# Substitutions in an antibody against a heavy metal-associated domain

The target is a heavy metal-associated domain-containing protein from Methanogenium, and the binder is an antibody Fv.

Target sequence: MPDGNNPKIHLPIKGMVCEGCVESVKKALESVEGVERAEVSLENNEAVVTYDPVHATKNTLRKAVQSAGYEVVD

Starting design: VH: EVQLVESGGGLVQPGGSLRLSCAASGYTFSKSFIHWVRQAPGKGLEWIGGINANDGSTIFSPKFKGRFTISADTSKNTAYLQMNSLRAEDTAVYYCARLSVKKGFDYWGQGTLVTVSS VL: DIQMTQSPSSLSASVGDRVTITCRASSSVSVDYYHWYQQKPGKAPKLLIYSASNLQSGVPSRFSGSRSGTDFTLTISSLQPEDFATYYCQQSYSPPTFGQGTKVEIK

The predicted pose of the binder on its target:
């Protein structure tokens, strides 16, 4: 897969209450192989993730969020 | 214009329970974060916990987890602090405050006094 | 969690004096998460300075905030009668924590 124009996905997130929660989610997502960056918004209750679909999927991103103690909402 | 108003304080015996309310107006409550802070007589400010009014999720100081719970009713624009197994050291003025991202607690209620004594 | 150690616990000053209050954070994150509050007796705290150095709307320009390393400073350049109050620093990044407060009294 070409990685010069990685897609973005919006992941609605439940469980973020404090500003430090944002950093936990961001760290977890950015630790997934293939993730270029994660932009996490407390006010919008979401993460916007830029990723290489050869190495990461929506499910691997969801599991990373879950491992950090939060939930991706469909 | 933004207003937060606490209510429900009063005198309660040790071991008792009390529910405080934080009524919000002048902004979109369902997209806000409400936190509870208390202040014992002559003492400093102590954070208790907070709630994301959008999804009902809470966070607590470890000191209060298990005895206190926080909830919200978006139809009434109100957050609640349920306090159980109260002790004399829980005597304090209880404030609710709105967390604004990167601005801290920009709006506070006037506080409500809880007195725990036999 | 980030601890905030505030000093002094109290001070006495005259109208017109320059007053400095210091908070030290136990670890450093972005300045975005450090704030100052003013509290008068019988009243709720009021946000004074957010993100270390930005004045909240309606706060007089004699108040200023700054950061050096993990040290955060609140300065009142010329103390006014209405500034006699207790001041708290706070971090909002982790579970929020407050400094112990500094009571500013009239001399």
């Amino acid at each position: 897969m070409p990685d010069g124009n990685n897609p973005k996905i919006h992941l609605p997130i439940k469980g973020m209450v404090c500003e430090g929660c944002v950093e936990s989610v961001k760290k977890a997502l950015e630790s997934v192989e293939g993730v270029e960056r994660a932009e996490v918004s407390l006010e919008n209750n979401e993460a916007v993730v830029t990723y290489d679909p050869v190495h990461a999927t929506k499910n691997t991103l969801r599991k990373a969020v879950q491992s950090a103690g939060y939930e991706v909402v469909d | 214009e933004v207003q937060l108003v606490e209510s429900g304080g009063g005198l309660v015996q040790p071991g008792g329970s009390l529910r405080l309310s934080c009524a919000a107006s002048g902004y979109t409550f369902s997209k806000s974060f409400i936190h509870w802070v208390r202040q014992a007589p002559g003492k400093g400010l102590e954070w208790i916990g907070g709630i994301n009014a959008n999804d009902g999720s809470t966070i607590f100081s470890p000191k209060f987890k298990g005895r206190f719970t926080i909830s919200a009713d978006t139809s009434k624009n109100t957050a609640y602090l349920q306090m159980n197994s109260l002790r004399a050291e829980d005597t304090a003025v209880y404030y609710c405050a709105r967390l604004s991202v990167k601005k801290g607690f920009d709006y506070w209620g006037q506080g409500t006094l809880v007195t725990v004594s036999s | 969690d980030i601890q905030m150690t505030q000093s002094p616990s109290s001070l006495s000053a005259s109208v017109g004096d320059r007053v400095t209050i210091t908070c030290r954070a136990s670890s450093s994150v972005s300045v975005d998460y450090y704030h100052w509050y003013q509290q008068k007796p019988g009243k709720a705290p009021k946000l004074l300075i957010y993100s270390a150095s930005n004045l909240q709307s309606g706060v007089p320009s004699r108040f200023s905030g700054s950061r050096s390393g993990t040290d955060f400073t609140l300065t009142i350049s010329s103390l006014q009668p209405e500034d006699f109050a207790t001041y708290y620093c706070q971090q909002s990044y982790s579970p929020p924590t407050f400094g112990q407060g500094t009571k500013v009294e009239i001399k």

The site centres on the target loop from K14 to C18 and the following helix, which carries E19, G20, V22 and E23. A second stretch, L42 to N45, lies alongside. Numbering runs sequentially along each chain. All structures and outcomes here are computed rather than measured, with each effect resting on how a predicted interface is rated.

## Heavy-chain F to Y at position 33 and K to N at position 102

This candidate is a poorer predicted binder than the starting design, the current lead. Originally, heavy-chain F33 lies against target V17 and L42, and the backbone of heavy-chain K102 hydrogen-bonds to target E19. The candidate cannot be placed reliably, and neither substitution can be singled out.

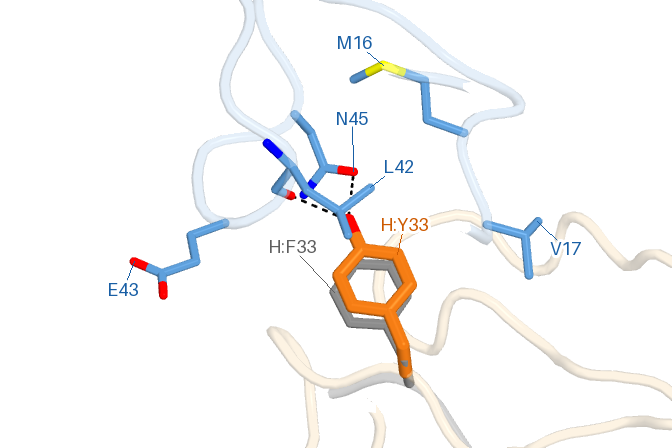
Heavy-chain F to Y at position 33 near target V17 and L42, with the old side chain gray, the new one orange and target residues blue. Only one of the repeated predictions is pictured each time, with dashes for its possible hydrogen bonds; the discussion ignores those that don't recur across predictions.

## Heavy-chain V to L at position 101

Leucine here is expected to reduce affinity. It keeps valine's contacts with target L42 and E43 and also reaches E19, while heavy-chain N54 gains a hydrogen bond to target N45. These added contacts do not explain the decline.

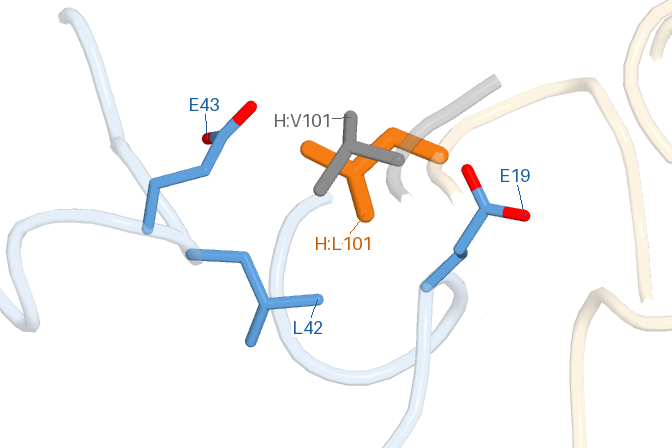
Heavy-chain V to L at position 101, with target E19, L42 and E43.

## Heavy-chain N to G at position 54

With glycine, predicted binding is essentially unchanged, and the current lead stays. The contact with target N45 disappears, while heavy-chain F33 picks up target E43. The asparagine side chain seems dispensable.

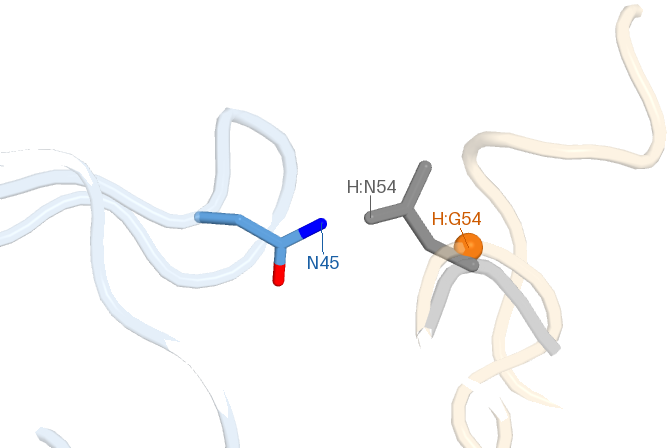
Heavy-chain N to G at position 54, beside target N45.

## Heavy-chain S to N at position 57

The modelled interaction gets much weaker with asparagine. Serine sits against target G15 and hydrogen-bonds to its backbone, whereas the candidate has no dependable placement. So close an approach to the target's main chain may leave no room for an amide.

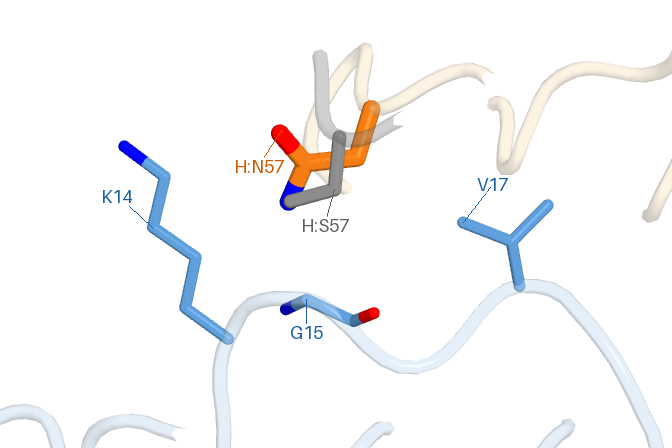
Heavy-chain S to N at position 57, with target K14, G15 and V17.

## Heavy-chain N to Y at position 54

The tyrosine candidate is predicted to bind about as well as the current lead and is not kept. The ring rests on target N45, as asparagine does, and heavy-chain N52 adds a contact with target V17. Since glycine is also tolerated, size appears to matter little here.

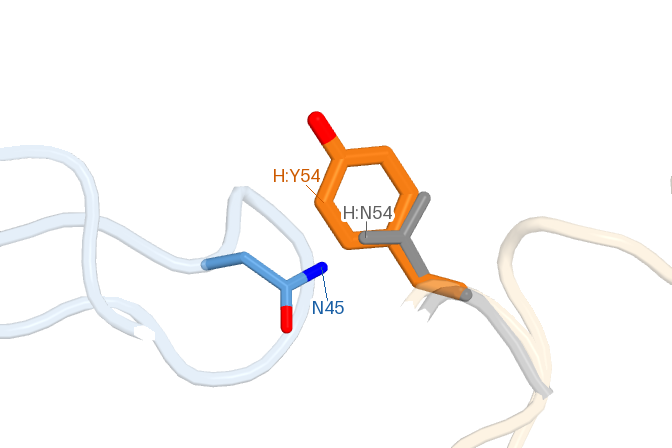
Heavy-chain N to Y at position 54, beside target N45.

## Heavy-chain F to Y at position 33 and light-chain S to R at position 92

This pair is expected to reduce affinity sharply. In the current lead, heavy-chain F33 covers target V17 and L42, and light-chain S92 hydrogen-bonds to target E19. Arginine might seem a natural partner for glutamate, but no trustworthy binding geometry emerges, and either substitution could be responsible.

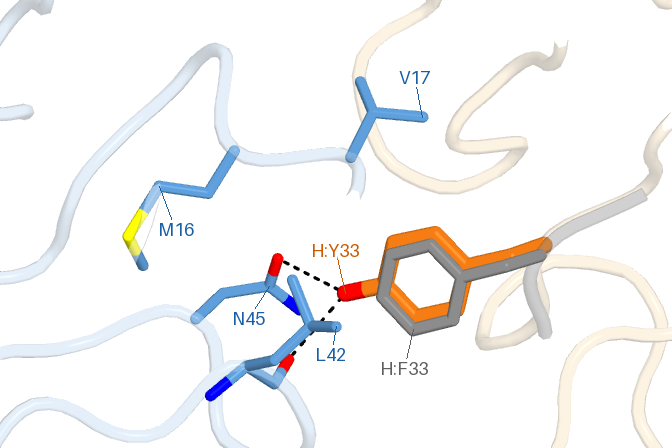
Heavy-chain F to Y at position 33, with target M16, V17, L42 and N45.

## Heavy-chain F to A at position 33

Alanine gives a better predicted binder, which becomes the current lead. It keeps the contact with target V17 and gives up L42. Elsewhere, heavy-chain H35 gains a hydrogen bond to the target V17 backbone, heavy-chain L99 meets target C18, and heavy-chain K31 meets target E43.

Removing the ring plausibly lets the target loop settle closer. That seems to outweigh losing the hydrogen bond from heavy-chain S57 to target G15 and the contact between heavy-chain V101 and target E43.

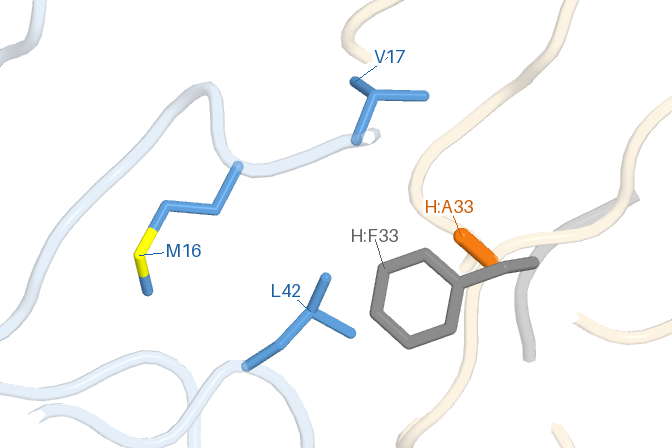
Heavy-chain F to A at position 33, with target M16, V17 and L42.

## Heavy-chain G to E at position 50

With glutamate, the antibody is predicted to bind far more weakly. Glycine only grazes target V17, and the candidate's placement is uncertain. A long, charged side chain probably fits poorly so near that nonpolar residue.

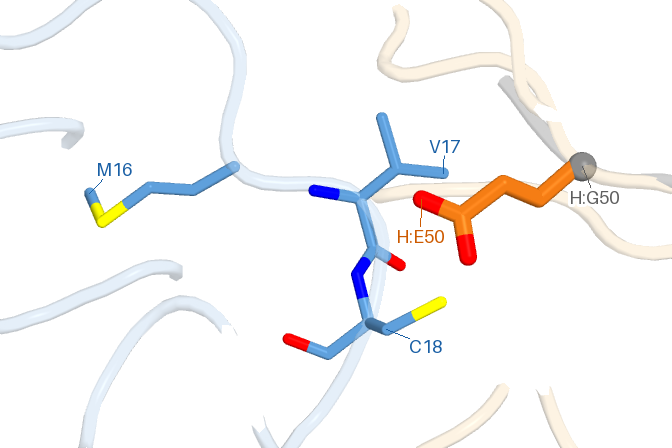
Heavy-chain G to E at position 50, laid onto the earlier design's pose, with target M16, V17 and C18.

## Heavy-chain S to Y at position 30 and D to L at position 55

Together these make a much poorer predicted binder, with no reliable docking. Heavy-chain S30 only brushes target N45, but heavy-chain D55 lies against target K14 and hydrogen-bonds to the G15 backbone. Leucine would forfeit that polar character next to a lysine, though the tyrosine may also contribute.

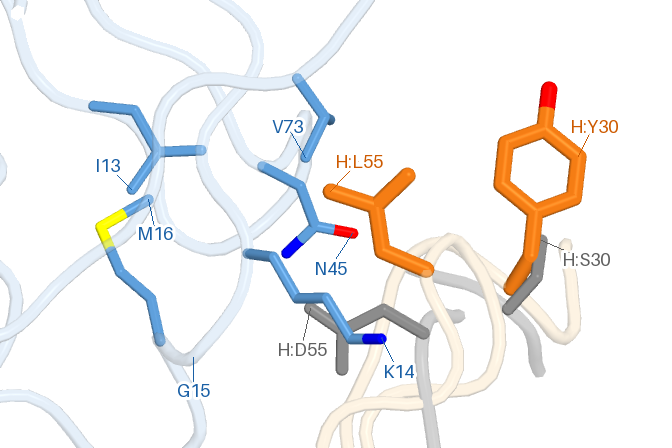
Heavy-chain S to Y at position 30 and D to L at position 55, with target residues including K14, G15 and N45.

## Light-chain V to Y at position 29

This substitution is expected to enhance affinity greatly and is carried forward. Neither valine nor tyrosine touches the target consistently. Nearby, light-chain V31 gains a contact with target E23, while hydrogen bonds from light-chain Y33 to target E23 and from light-chain Y93 to target G20 are lost. The tyrosine may reshape its loop, but the contacts do not account for so large a gain.

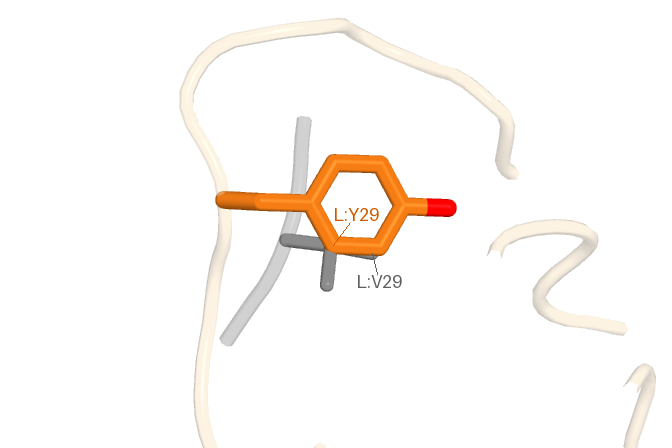
Light-chain V to Y at position 29, with no target residue close enough to be drawn.

## Heavy-chain N to L at position 52 and light-chain Y to R at position 33

The modelled interaction becomes far weaker with this pair, and the binding geometry is unresolved. In the current lead, heavy-chain N52 bridges the target M16 backbone and N45 with hydrogen bonds, and light-chain Y33 leans on target E19. Leucine's side chain cannot form that bridge, although its effect is inseparable from the arginine's.

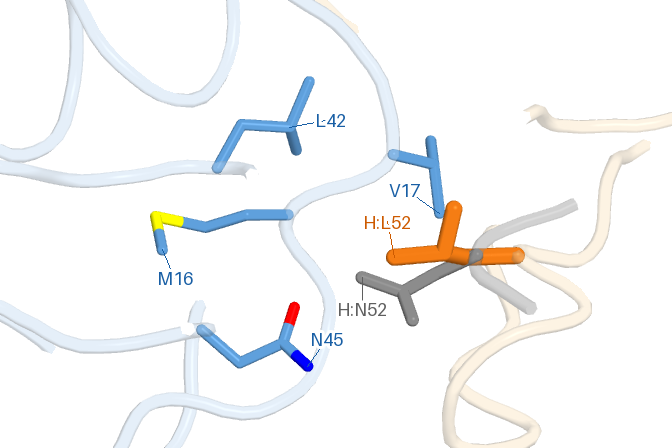
Heavy-chain N to L at position 52, with target M16, V17, L42 and N45.

## Light-chain S to K at position 92

The lysine candidate is predicted to bind much worse. Serine's hydrogen bond to target E19 gives way to a salt bridge, and a backbone hydrogen bond to target G20 appears. However, light-chain Y93 loses its contacts with target G20 and E23, suggesting that the long side chain disturbs its neighbour.

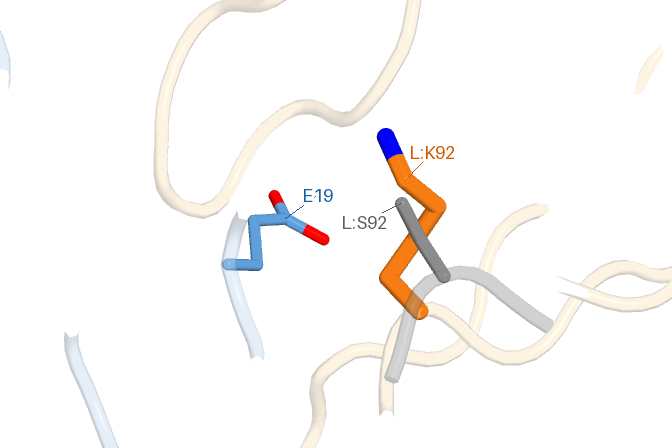
Light-chain S to K at position 92, beside target E19.

## Light-chain Y to F at position 33 and P to I at position 96

This candidate is predicted to bind more tightly, and both substitutions join the current lead. Phenylalanine rests on target E19 just as tyrosine does, so that contact needs no hydroxyl. Isoleucine lightly touches target C18, where proline has no consistent contact. A more nonpolar surface may help, but neither change is tested alone.

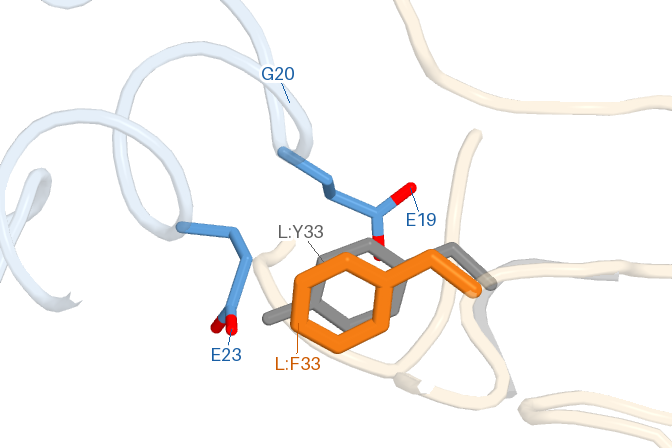
Light-chain Y to F at position 33, with target E19, G20 and E23.

## Heavy-chain A to S at position 33

Serine weakens the modelled interaction. It retains the contact with target V17 and adds a hydrogen bond to its backbone, while heavy-chain N54 loses one to target N45. The new bond may not repay the cost of stripping water from a hydroxyl.

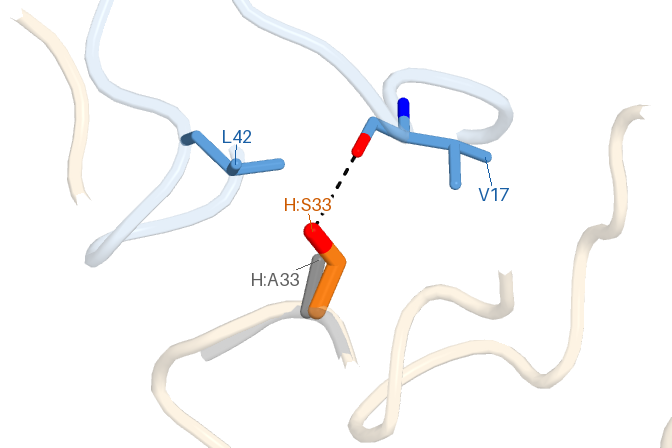
Heavy-chain A to S at position 33, with target V17 and L42.

## Light-chain S to R at position 92

On its own, arginine yields a far poorer predicted binder. It trades serine's hydrogen bond to target E19 for a salt bridge and keeps the backbone bond to target G20. Light-chain F33 gains contacts with target G20 and E23, but light-chain Y93 loses target E23. As with lysine, charge pairing apparently cannot compensate for the extra bulk.

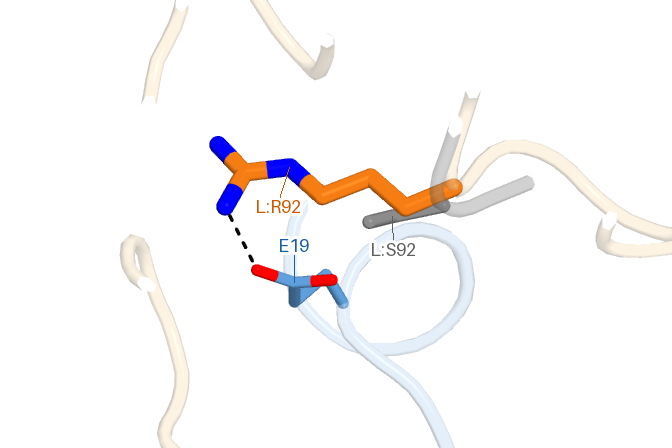
Light-chain S to R at position 92, beside target E19.

## Heavy-chain S to A at position 32

Alanine leaves expected affinity about the same and is not adopted. Both residues merely skim target L42, so the hydroxyl seems to contribute little.

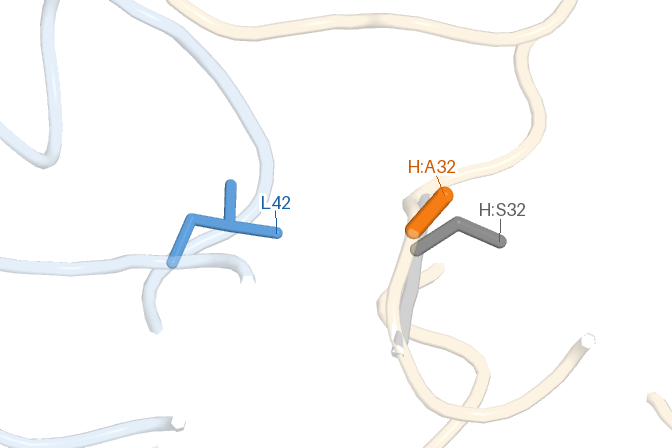
Heavy-chain S to A at position 32, beside target L42.

## Heavy-chain V to H at position 101 and K to D at position 103

This candidate is predicted to bind much more weakly. Valine's nonpolar contacts with target V22 and L42 are replaced by a backbone hydrogen bond to target E43. Aspartate keeps lysine's backbone bond to target E19 but brings a like charge near it. Heavy-chain N54 and S57 also lose their hydrogen bonds to target N45 and G15. Lost packing, repulsion or both could be at work.

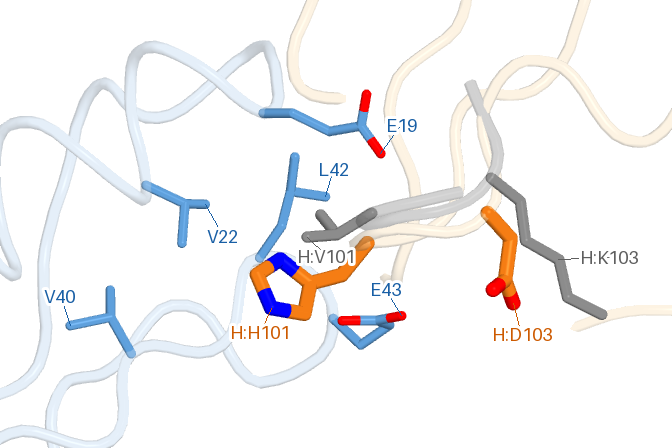
Heavy-chain V to H at position 101 and K to D at position 103, with target E19, V22, L42 and E43.

## Heavy-chain I to F at position 51 and S to Y at position 100

These aromatic substitutions are expected to reduce affinity greatly. Before and after, position 51 has only marginal contact with target V17, as does position 100 with target E19. The contacts offer no explanation, though the rings might distort the antibody's own loops.

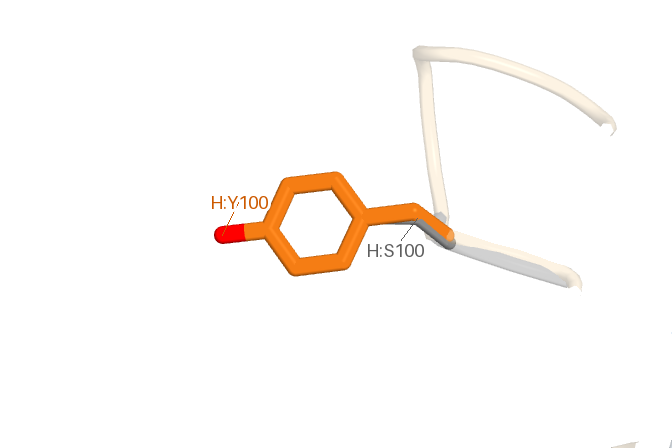
Heavy-chain S to Y at position 100, with no target residue close enough to be drawn.

## The final design and what the predictions favor

The best design carries heavy-chain F to A at position 33, with light-chain V to Y at position 29, Y to F at position 33 and P to I at position 96. It is predicted to bind far better than the start, and its interface is modelled with confidence.

Final design: VH: EVQLVESGGGLVQPGGSLRLSCAASGYTFSKSAIHWVRQAPGKGLEWIGGINANDGSTIFSPKFKGRFTISADTSKNTAYLQMNSLRAEDTAVYYCARLSVKKGFDYWGQGTLVTVSS VL: DIQMTQSPSSLSASVGDRVTITCRASSSYSVDFYHWYQQKPGKAPKLLIYSASNLQSGVPSRFSGSRSGTDFTLTISSLQPEDFATYYCQQSYSPITFGQGTKVEIK

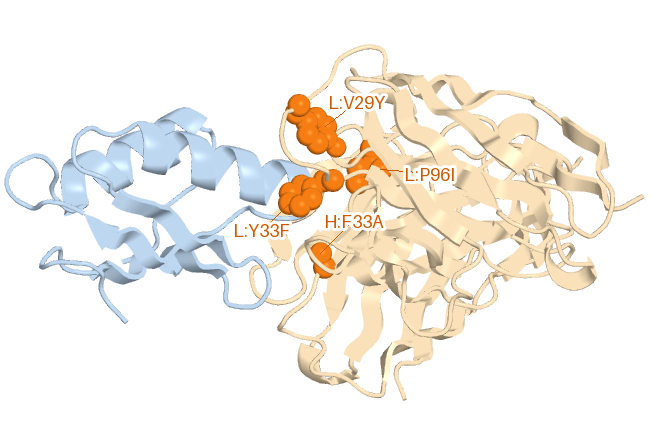
The whole final complex, with the target pale blue, the binder pale orange and side chains that differ from the start as orange spheres.

Around target V17 and C18, the predictions favor small residues at heavy-chain 33 and 50, with nonpolar contacts from heavy-chain I59 and L99. At position 33, alanine is preferred to both phenylalanine and serine. The target loop's backbone takes hydrogen bonds from polar heavy-chain H35, N52, D55 and S57, while hydrophobic heavy-chain V101 covers target V22 and L42.

Target E19 is held by the backbone of heavy-chain 102 to 104, hydrogen bonds from light-chain H35 and S92, and the ring of light-chain F33. Light-chain V31 and Y93 cover the adjoining helix surface, and tyrosine is favored at light-chain 29, apparently indirectly.

Heavy-chain 32 and 54 tolerate the substitutions tried. The predictions argue against long cations at light-chain 92, glutamate at heavy-chain 50, asparagine at heavy-chain 57 and leucine at heavy-chain 101. Overall, they favor a close fit with compact side chains over an added salt bridge or hydrogen bond.